User: What surface does this nanobody cover on its target, the (S)-ureidoglycine aminohydrolase cupin domain-containing protein from Nocardioides?

Target: MARQPTILEPVCTRGTPETQGDTPVNTAHFDDVAWPEAEPIADERVVSGSPQANTVVLYKDEHSELGLWQISPGEFTTVHQGYVESVTIASGRGRLVHDDGTVIELGPGSVAVLEEGWAGRWVVEETIVKSYAVITVGA

Starting nanobody: QVQLQESGGGLVQAGGSLRLSCAASGNTFRIFSFGWYRQAPGKEREFVAGILGSYTNYADSVKGRFTISRDNAKNTVYLQMNSLKPEDTAVYYCAASNVIGVISYWGQGTQVTVSS

Modelled complex:
């Protein structure tokens, strides 16, 4: 089980993340996010712990997804097949561990770009909140 | 929206083999992890095997006997089940999860029955 669909409180057309005619300008503040119900990271990805994720999608089209993500402590795998991701950490602590052993330490203010083909794991020590931008490549 | 269709279940004698297939449609980014789960009568659904990219993970009870794989060209995930035991009898479900933030999807299940 991965990320949960966007549930925004209260919803207006300018706050809606999905395209349904007019595409509103979506804004958020990390301290005011109306997180939907948390969902467990899918069993096949979990290395240890019981990480739970909350996702708010701010914008999505056929090439990209931009949003906010919250993840509780635990370790789980990720693979960036067919996309690049820009990650900006608002709060929390942890690291990203690439399969080659390279480590990216994460804390408030960290920015990382995970290029296509990046494979490794999240190690979340203190609940992380991030802003993310995912862009498909090779299209 | 992703739709999953399992196939390949059936009746097999202990020690035999089956290959389950899970065909996926409605893909937006092809960024799914896939898992096989099973539920025997009177028991809770349990994880069997999963795949994300080249990462695979197996329940201890099936390690060495089951192999998960995927064919990206056919958008299909397979579970090769060898050395089947009566304890493997269950309804097998395919599940898909969007790594980025889309909800998990489940198939309808396929029955596997292993006779003594």
């Amino acid at each position: 089980m991965a990320r949960q669909p966007t549930i925004l409180e209260p919803v207006c057309t300018r706050g809606t993340p999905e395209t349904q005619g007019d595409t509103p300008v979506n804004t958020a503040h990390f301290d005011d996010v109306a997180w939907p119900e948390a969902e467990p990271i899918a069993d096949e990805r979990v290395v240890s712990g019981s990480p739970q994720a909350n996702t708010v999608v701010l914008y999505k089209d056929e090439h990209s997804e931009l949003g906010l993500w919250q993840i509780s402590p635990g370790e789980f795998t990720t693979v960036h097949q067919g996309y690049v991701e820009s990650v900006t950490i608002a709060s929390g602590r942890g690291r990203l561990v690439h399969d080659d052993g390279t480590v990216i330490e994460l804390g408030p203010g960290s920015v990382a770009v995970l290029e296509e083909g990046w494979a490794g794991r999240w190690v979340v020590e203190e609940t992380i909140v991030k802003s993310y931008a995912v862009i498909t490549v090779g299209a | 929206q992703v739709q999953l269709q399992e196939s390949g279940g059936g009746l097999v004698q202990a020690g035999g083999s089956l290959r389950l297939s899970c065909a996926a449609s409605g893909n937006t980014f092809r960024i799914f992890s896939f898992g096989w789960y099973r539920q025997a009568p009177g028991k809770e659904r349990e994880f069997v095997a999963g795949i994300l990219g080249s990462y695979t993970n197996y329940a201890d009870s099936v390690k060495g006997r089951f192999t998960i794989s995927r064919d990206n060209a056919k958008n299909t995930v397979y579970l090769q089940m060898n050395s089947l035991k009566p304890e493997d009898t269950a309804v097998y479900y395919c599940a898909a999860s969007n790594v980025i933030g889309v909800i998990s999807y489940w198939g309808q299940g396929t029955q596997v029955t292993v006779s003594s």

Model: It covers a charged helical patch, target Asp43, Glu44 and Arg45, and a more hydrophobic surface including target Val79, Tyr83, Tyr132 and Val134. Numbering is sequential along each chain, not an antibody scheme. The structures and binding effects are a model's predictions, presumably sensible but never measured.

User: What does the binder mutation Ser97Ala do?

Model: Predicted binding is greatly reduced. Ser97, in CDR3, only grazes target Ala42, yet with alanine the nanobody has no reliable placement. That faint contact does not explain the loss.

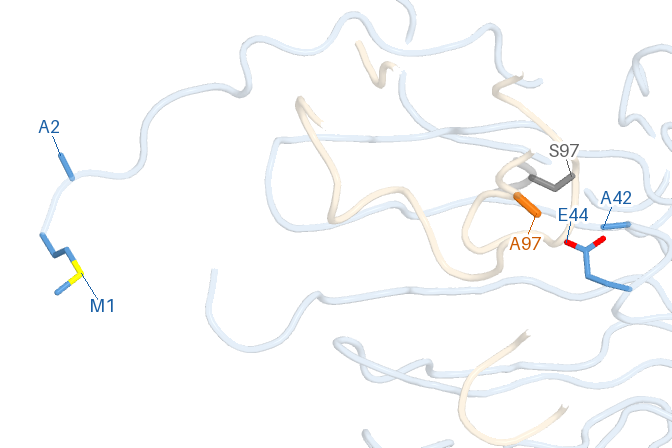
Ser97Ala near target Ala42 and Glu44, with the old side chain gray, the new one orange and target residues blue. Here and below, any dashes link polar atoms that lie close in one sampled model; the description keeps to bonds found in a majority of the models.

User: And Tyr55Arg with Val99Glu?

Model: This candidate is a much poorer predicted binder. In the parent sequence, CDR2 Tyr55 rests against target Thr77, Val79 and Ala119 and hydrogen-bonds to target Asp99 and the Gly120 backbone, while CDR3 Val99 touches target Arg45. Charges may suit these packing sites badly, but no dependable complex emerges, and neither mutation is isolated.

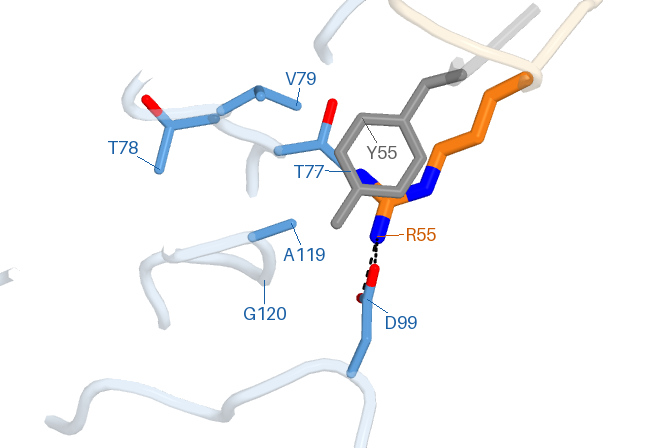
Tyr55Arg beside target Thr77, Val79, Asp99 and Gly120.

User: What about Phe29Ser with Leu52Val?

Model: It is expected to be a far weaker binder. CDR1 Phe29 lies against target Thr136, and CDR2 Leu52 against target Arg45, Thr78 and Val79. Both replacements are smaller and may leave gaps, though the candidate's placement is too uncertain to tell.

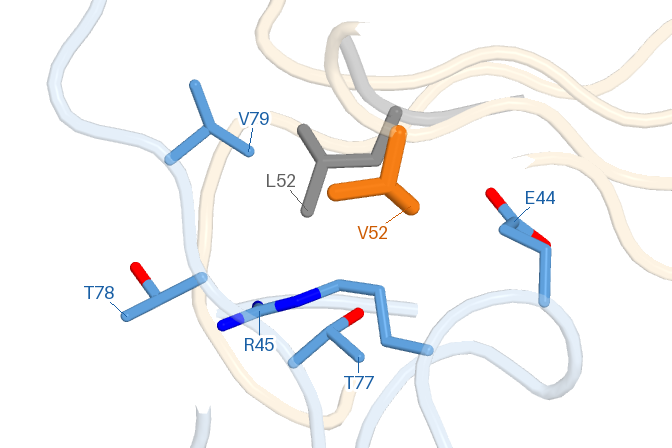
Leu52Val, laid onto the parent sequence's pose, near target Arg45, Thr78 and Val79.

User: How do Tyr55Trp and Gly101Tyr fare?

Model: Predicted binding falls steeply, with no settled arrangement. Tryptophan lacks the hydrogen-bonding hydroxyl of binder Tyr55, and tyrosine adds a ring where CDR3 Gly101 just brushes target Thr55. Either could spoil the fit.

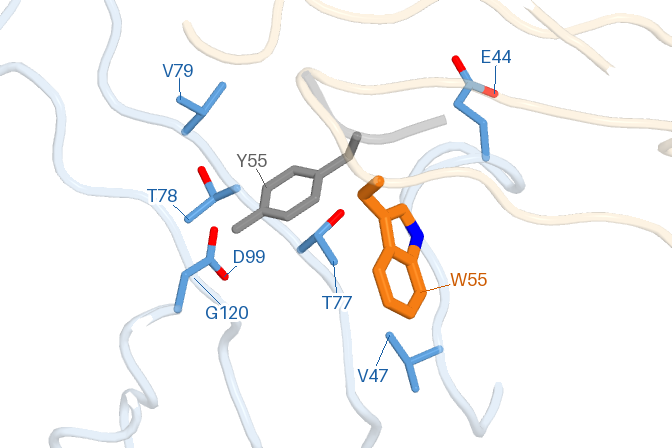
Tyr55Trp beside target Thr77, Val79 and Asp99.

User: What happens with Ile100Met?

Model: Predicted binding is greatly improved, and this becomes the parent sequence. CDR3 Ile100 contacts target Tyr83, Tyr132 and Val134. Methionine keeps Tyr132, reaches target Trp69 and Lys130, and hydrogen-bonds to Trp69 through its backbone. An unbranched, flexible chain may settle more easily among these aromatics.

The nanobody also shifts. Binder Val99 now meets target Tyr83 and Val134, and the binder Asn98 backbone bonds to target Arg45. Some contacts go, including the binder Phe34 backbone bond to target Glu44.

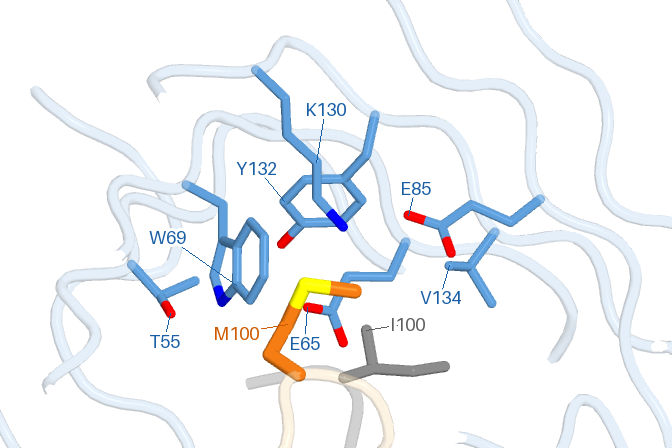
Ile100Met among target Trp69, Lys130, Tyr132 and Val134.

User: And Asn27Ile with Ile103Trp?

Model: The pair makes a far poorer predicted binder. CDR1 Asn27 only skims target Glu62, as CDR3 Ile103 does target Glu39 and Ala42. The candidate cannot be placed reliably, and such marginal contacts leave the cause unclear.

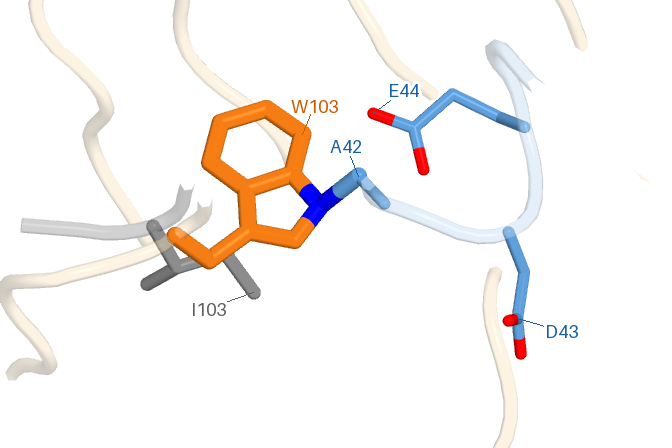
Ile103Trp near target Ala42, Asp43 and Glu44.

User: What does Phe32Asp do?

Model: It is expected to be a stronger binder and is carried forward. CDR1 Phe32 has no consistent target contact, whereas aspartate forms a salt bridge with target Arg45 and a hydrogen bond with target Tyr83. A carboxylate plausibly suits these two donors. Binder Ser97 also gains a hydrogen bond to that arginine.

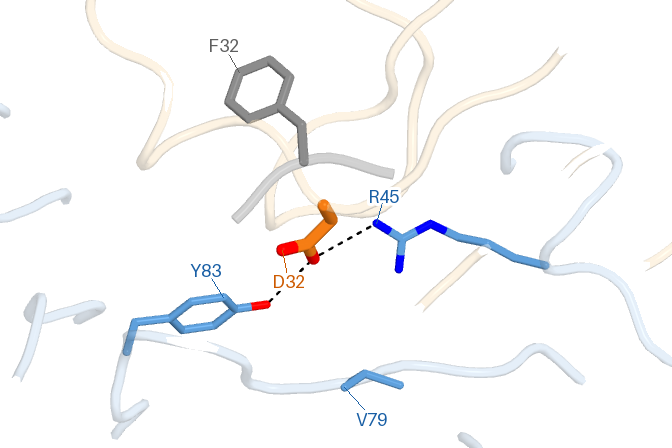
Phe32Asp with target Arg45, Val79 and Tyr83.

User: How about Phe34Pro?

Model: Predicted binding is sharply reduced. Either residue at this CDR1 position hardly meets target Glu44, but contacts disappear elsewhere, including binder Asp32's packing against target Arg45 and binder Tyr55's bond to target Gly120. Proline may distort the backbone supporting the loops.

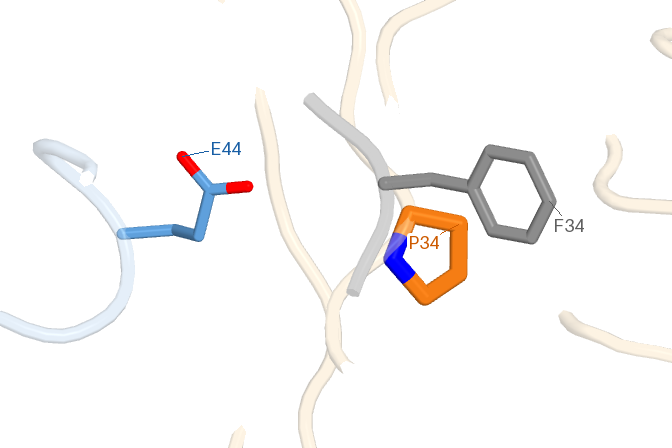
Phe34Pro near target Glu44.

User: And Gly50Leu?

Model: This candidate is expected to be a much weaker binder. CDR2 Gly50 sits just within reach of target Glu44, and leucine yields no trustworthy complex. There may be no room for a bulky side chain.

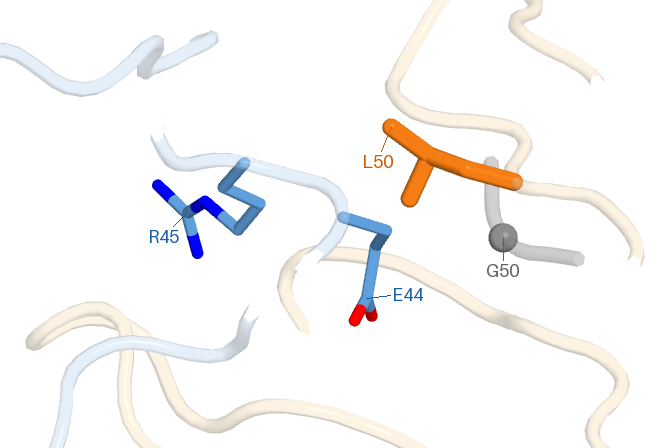
Gly50Leu near target Glu44 and Arg45.

User: What comes of Arg30Lys with Asp32Asn?

Model: Predicted binding is reduced. In CDR1, lysine keeps Arg30's salt bridge to target Glu65 but loses its hydrogen bonds to the target Asp61 and Ser64 backbones. Asparagine trades Asp32's salt bridge with target Arg45 and bond to target Tyr83 for hydrogen bonds to Arg45 and the target Val79 backbone. Arginine's multiple donors, aspartate's charge or both may matter.

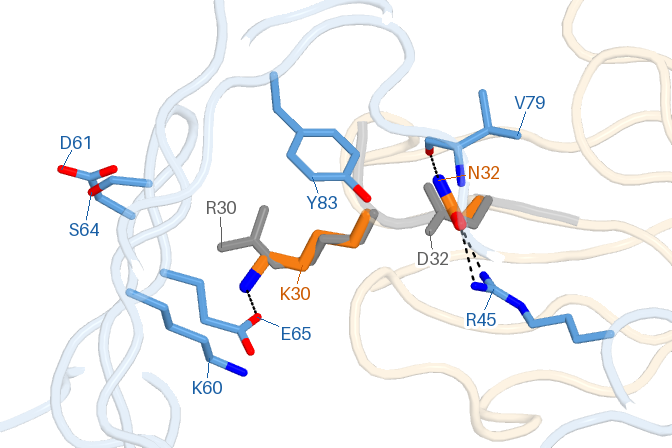
Arg30Lys and Asp32Asn with target Arg45, Asp61, Ser64, Glu65 and Tyr83.

User: What about Ser97Ala with Val102Thr?

Model: This is a better predicted binder, and both mutations join the parent sequence. Ser97's hydrogen bond to target Arg45 gives way to one from the Ala97 backbone. Binder Ser33 gains a bond to that arginine, while binder Asp32 loses its salt bridge to it. CDR3 Thr102 lies against target Glu39 as valine does, perhaps offering a more suitable polar neighbour. Ser97Ala alone is harmful in the starting sequence, so context seems to matter, and neither mutation can take sole credit.

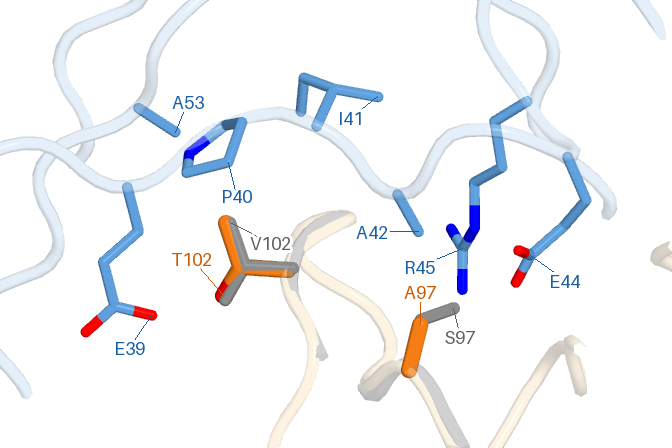
Ser97Ala and Val102Thr near target Glu39, Ala42 and Arg45.

User: How do Arg30Ser and Thr102Trp fare?

Model: Together they greatly reduce predicted binding. Serine loses Arg30's salt bridge to target Glu65 and its bonds to the target Asp61 and Ser64 backbones. Tryptophan keeps target Glu39 and adds target Ala53, Asn54 and Thr55. That extra contact either fails to offset the lost arginine or is itself unfavorable.

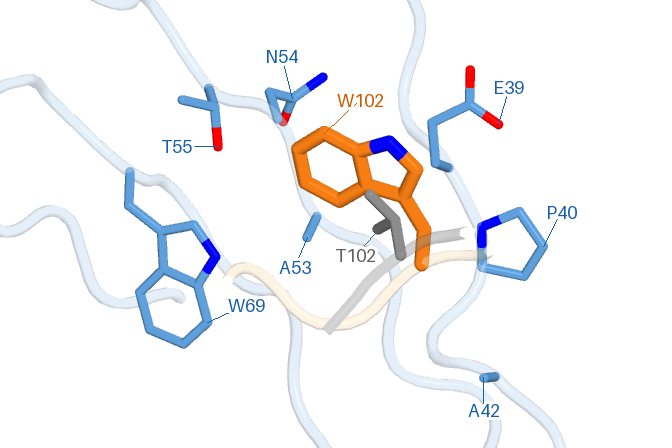
Thr102Trp beside target Glu39, Ala53, Asn54 and Thr55.

User: And Asn98Tyr?

Model: It is a much poorer predicted binder, with no convincing placement. CDR3 Asn98 bonds to target Arg45 through its backbone, so the side chain's role is unclear. It may help shape the loop.

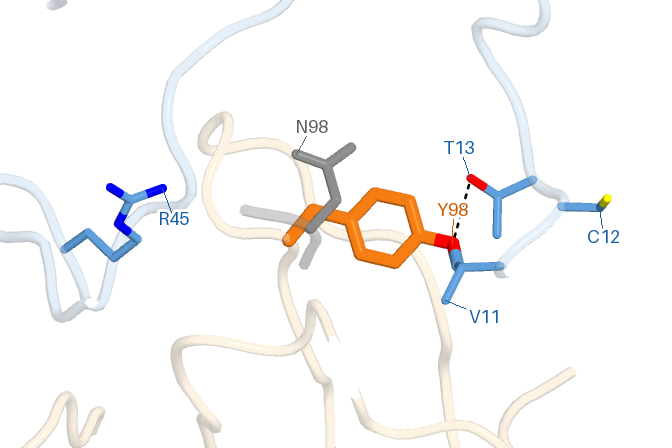
Asn98Tyr with target Val11, Cys12, Thr13 and Arg45.

User: What does Gly101Ala do?

Model: Predicted binding drops heavily. In the parent sequence, Gly101 makes a backbone-to-backbone hydrogen bond with target Ala42, whereas with alanine the complex is uncertain. This close approach may need glycine's small size or unusual backbone freedom.

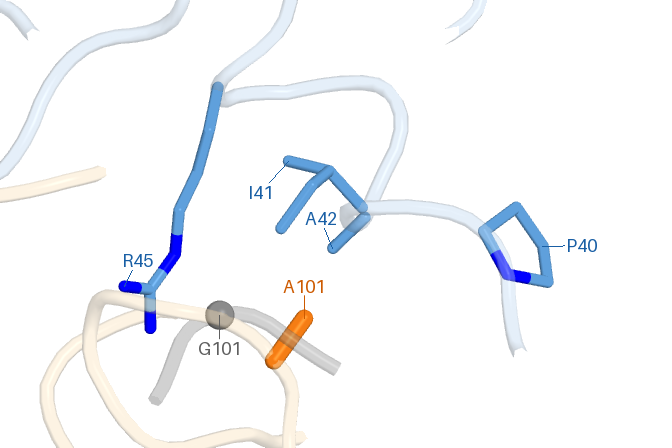
Gly101Ala, laid onto the parent sequence's pose, near target Pro40, Ile41 and Ala42.

User: And Gly101Val?

Model: It too is expected to be a far weaker binder. No reliable arrangement remains to support the bond to target Ala42, which fits the inference that this position tolerates side chains poorly.

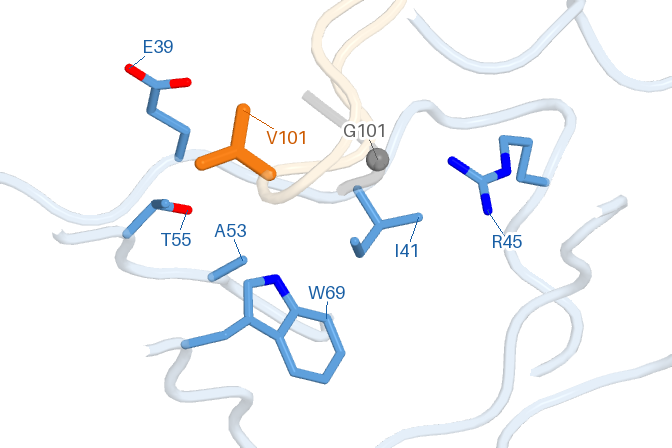
Gly101Val near target Glu39, Ile41, Thr55 and Trp69.

User: What about Met100Thr?

Model: Predicted binding is essentially unchanged, and the parent sequence keeps methionine. Threonine preserves the packing against target Trp69 and Tyr132 and the backbone bond to Trp69, and adds target Thr55. Since threonine is branched like isoleucine, those shared contacts seem a better explanation of methionine's advantage than its unbranched chain.

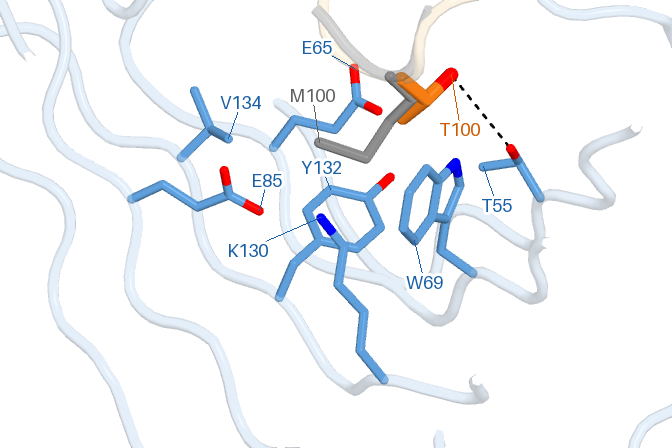
Met100Thr among target Thr55, Trp69 and Tyr132.

User: Which design is best overall, and what does this target want?

Model: The best carries Phe32Asp, Ser97Ala, Ile100Met and Val102Thr. It is a far better predicted binder than the start, with a confidently modelled interface.

Final nanobody: QVQLQESGGGLVQAGGSLRLSCAASGNTFRIDSFGWYRQAPGKEREFVAGILGSYTNYADSVKGRFTISRDNAKNTVYLQMNSLKPEDTAVYYCAAANVMGTISYWGQGTQVTVSS

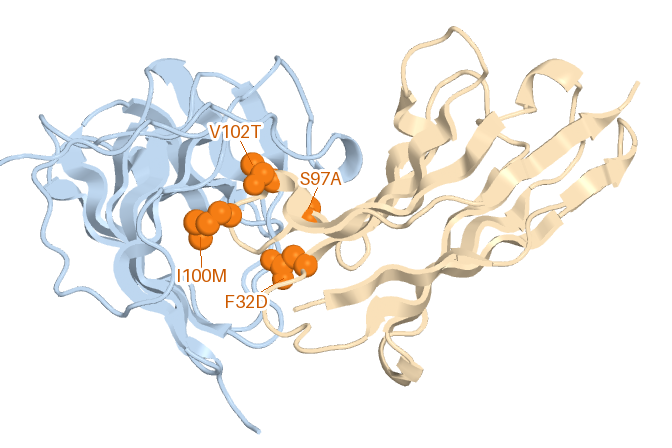
The final complex, with the target pale blue, the binder pale orange and the mutated side chains as orange spheres.

The predictions favor surrounding the target's Asp43 to Arg45 patch with hydrogen-bond partners: binder Ser33, Tyr37, Asn57 and the backbones of Ala97 and Asn98. In CDR1, they favor aspartate at 32 beside target Tyr83, and probably arginine at 30 for target Glu65 and the nearby backbone. In CDR3, they favor methionine or threonine at 100 against target Trp69 and Tyr132, glycine at 101 against target Ala42, and Ala97 paired with Thr102.

Binder Phe29, Leu52, Tyr55 and Val99 supply packing that looks worth keeping, although each is changed only in paired mutations. The predictions argue against proline at binder position 34, bulky residues at 50 or 98, and even a small side chain at 101.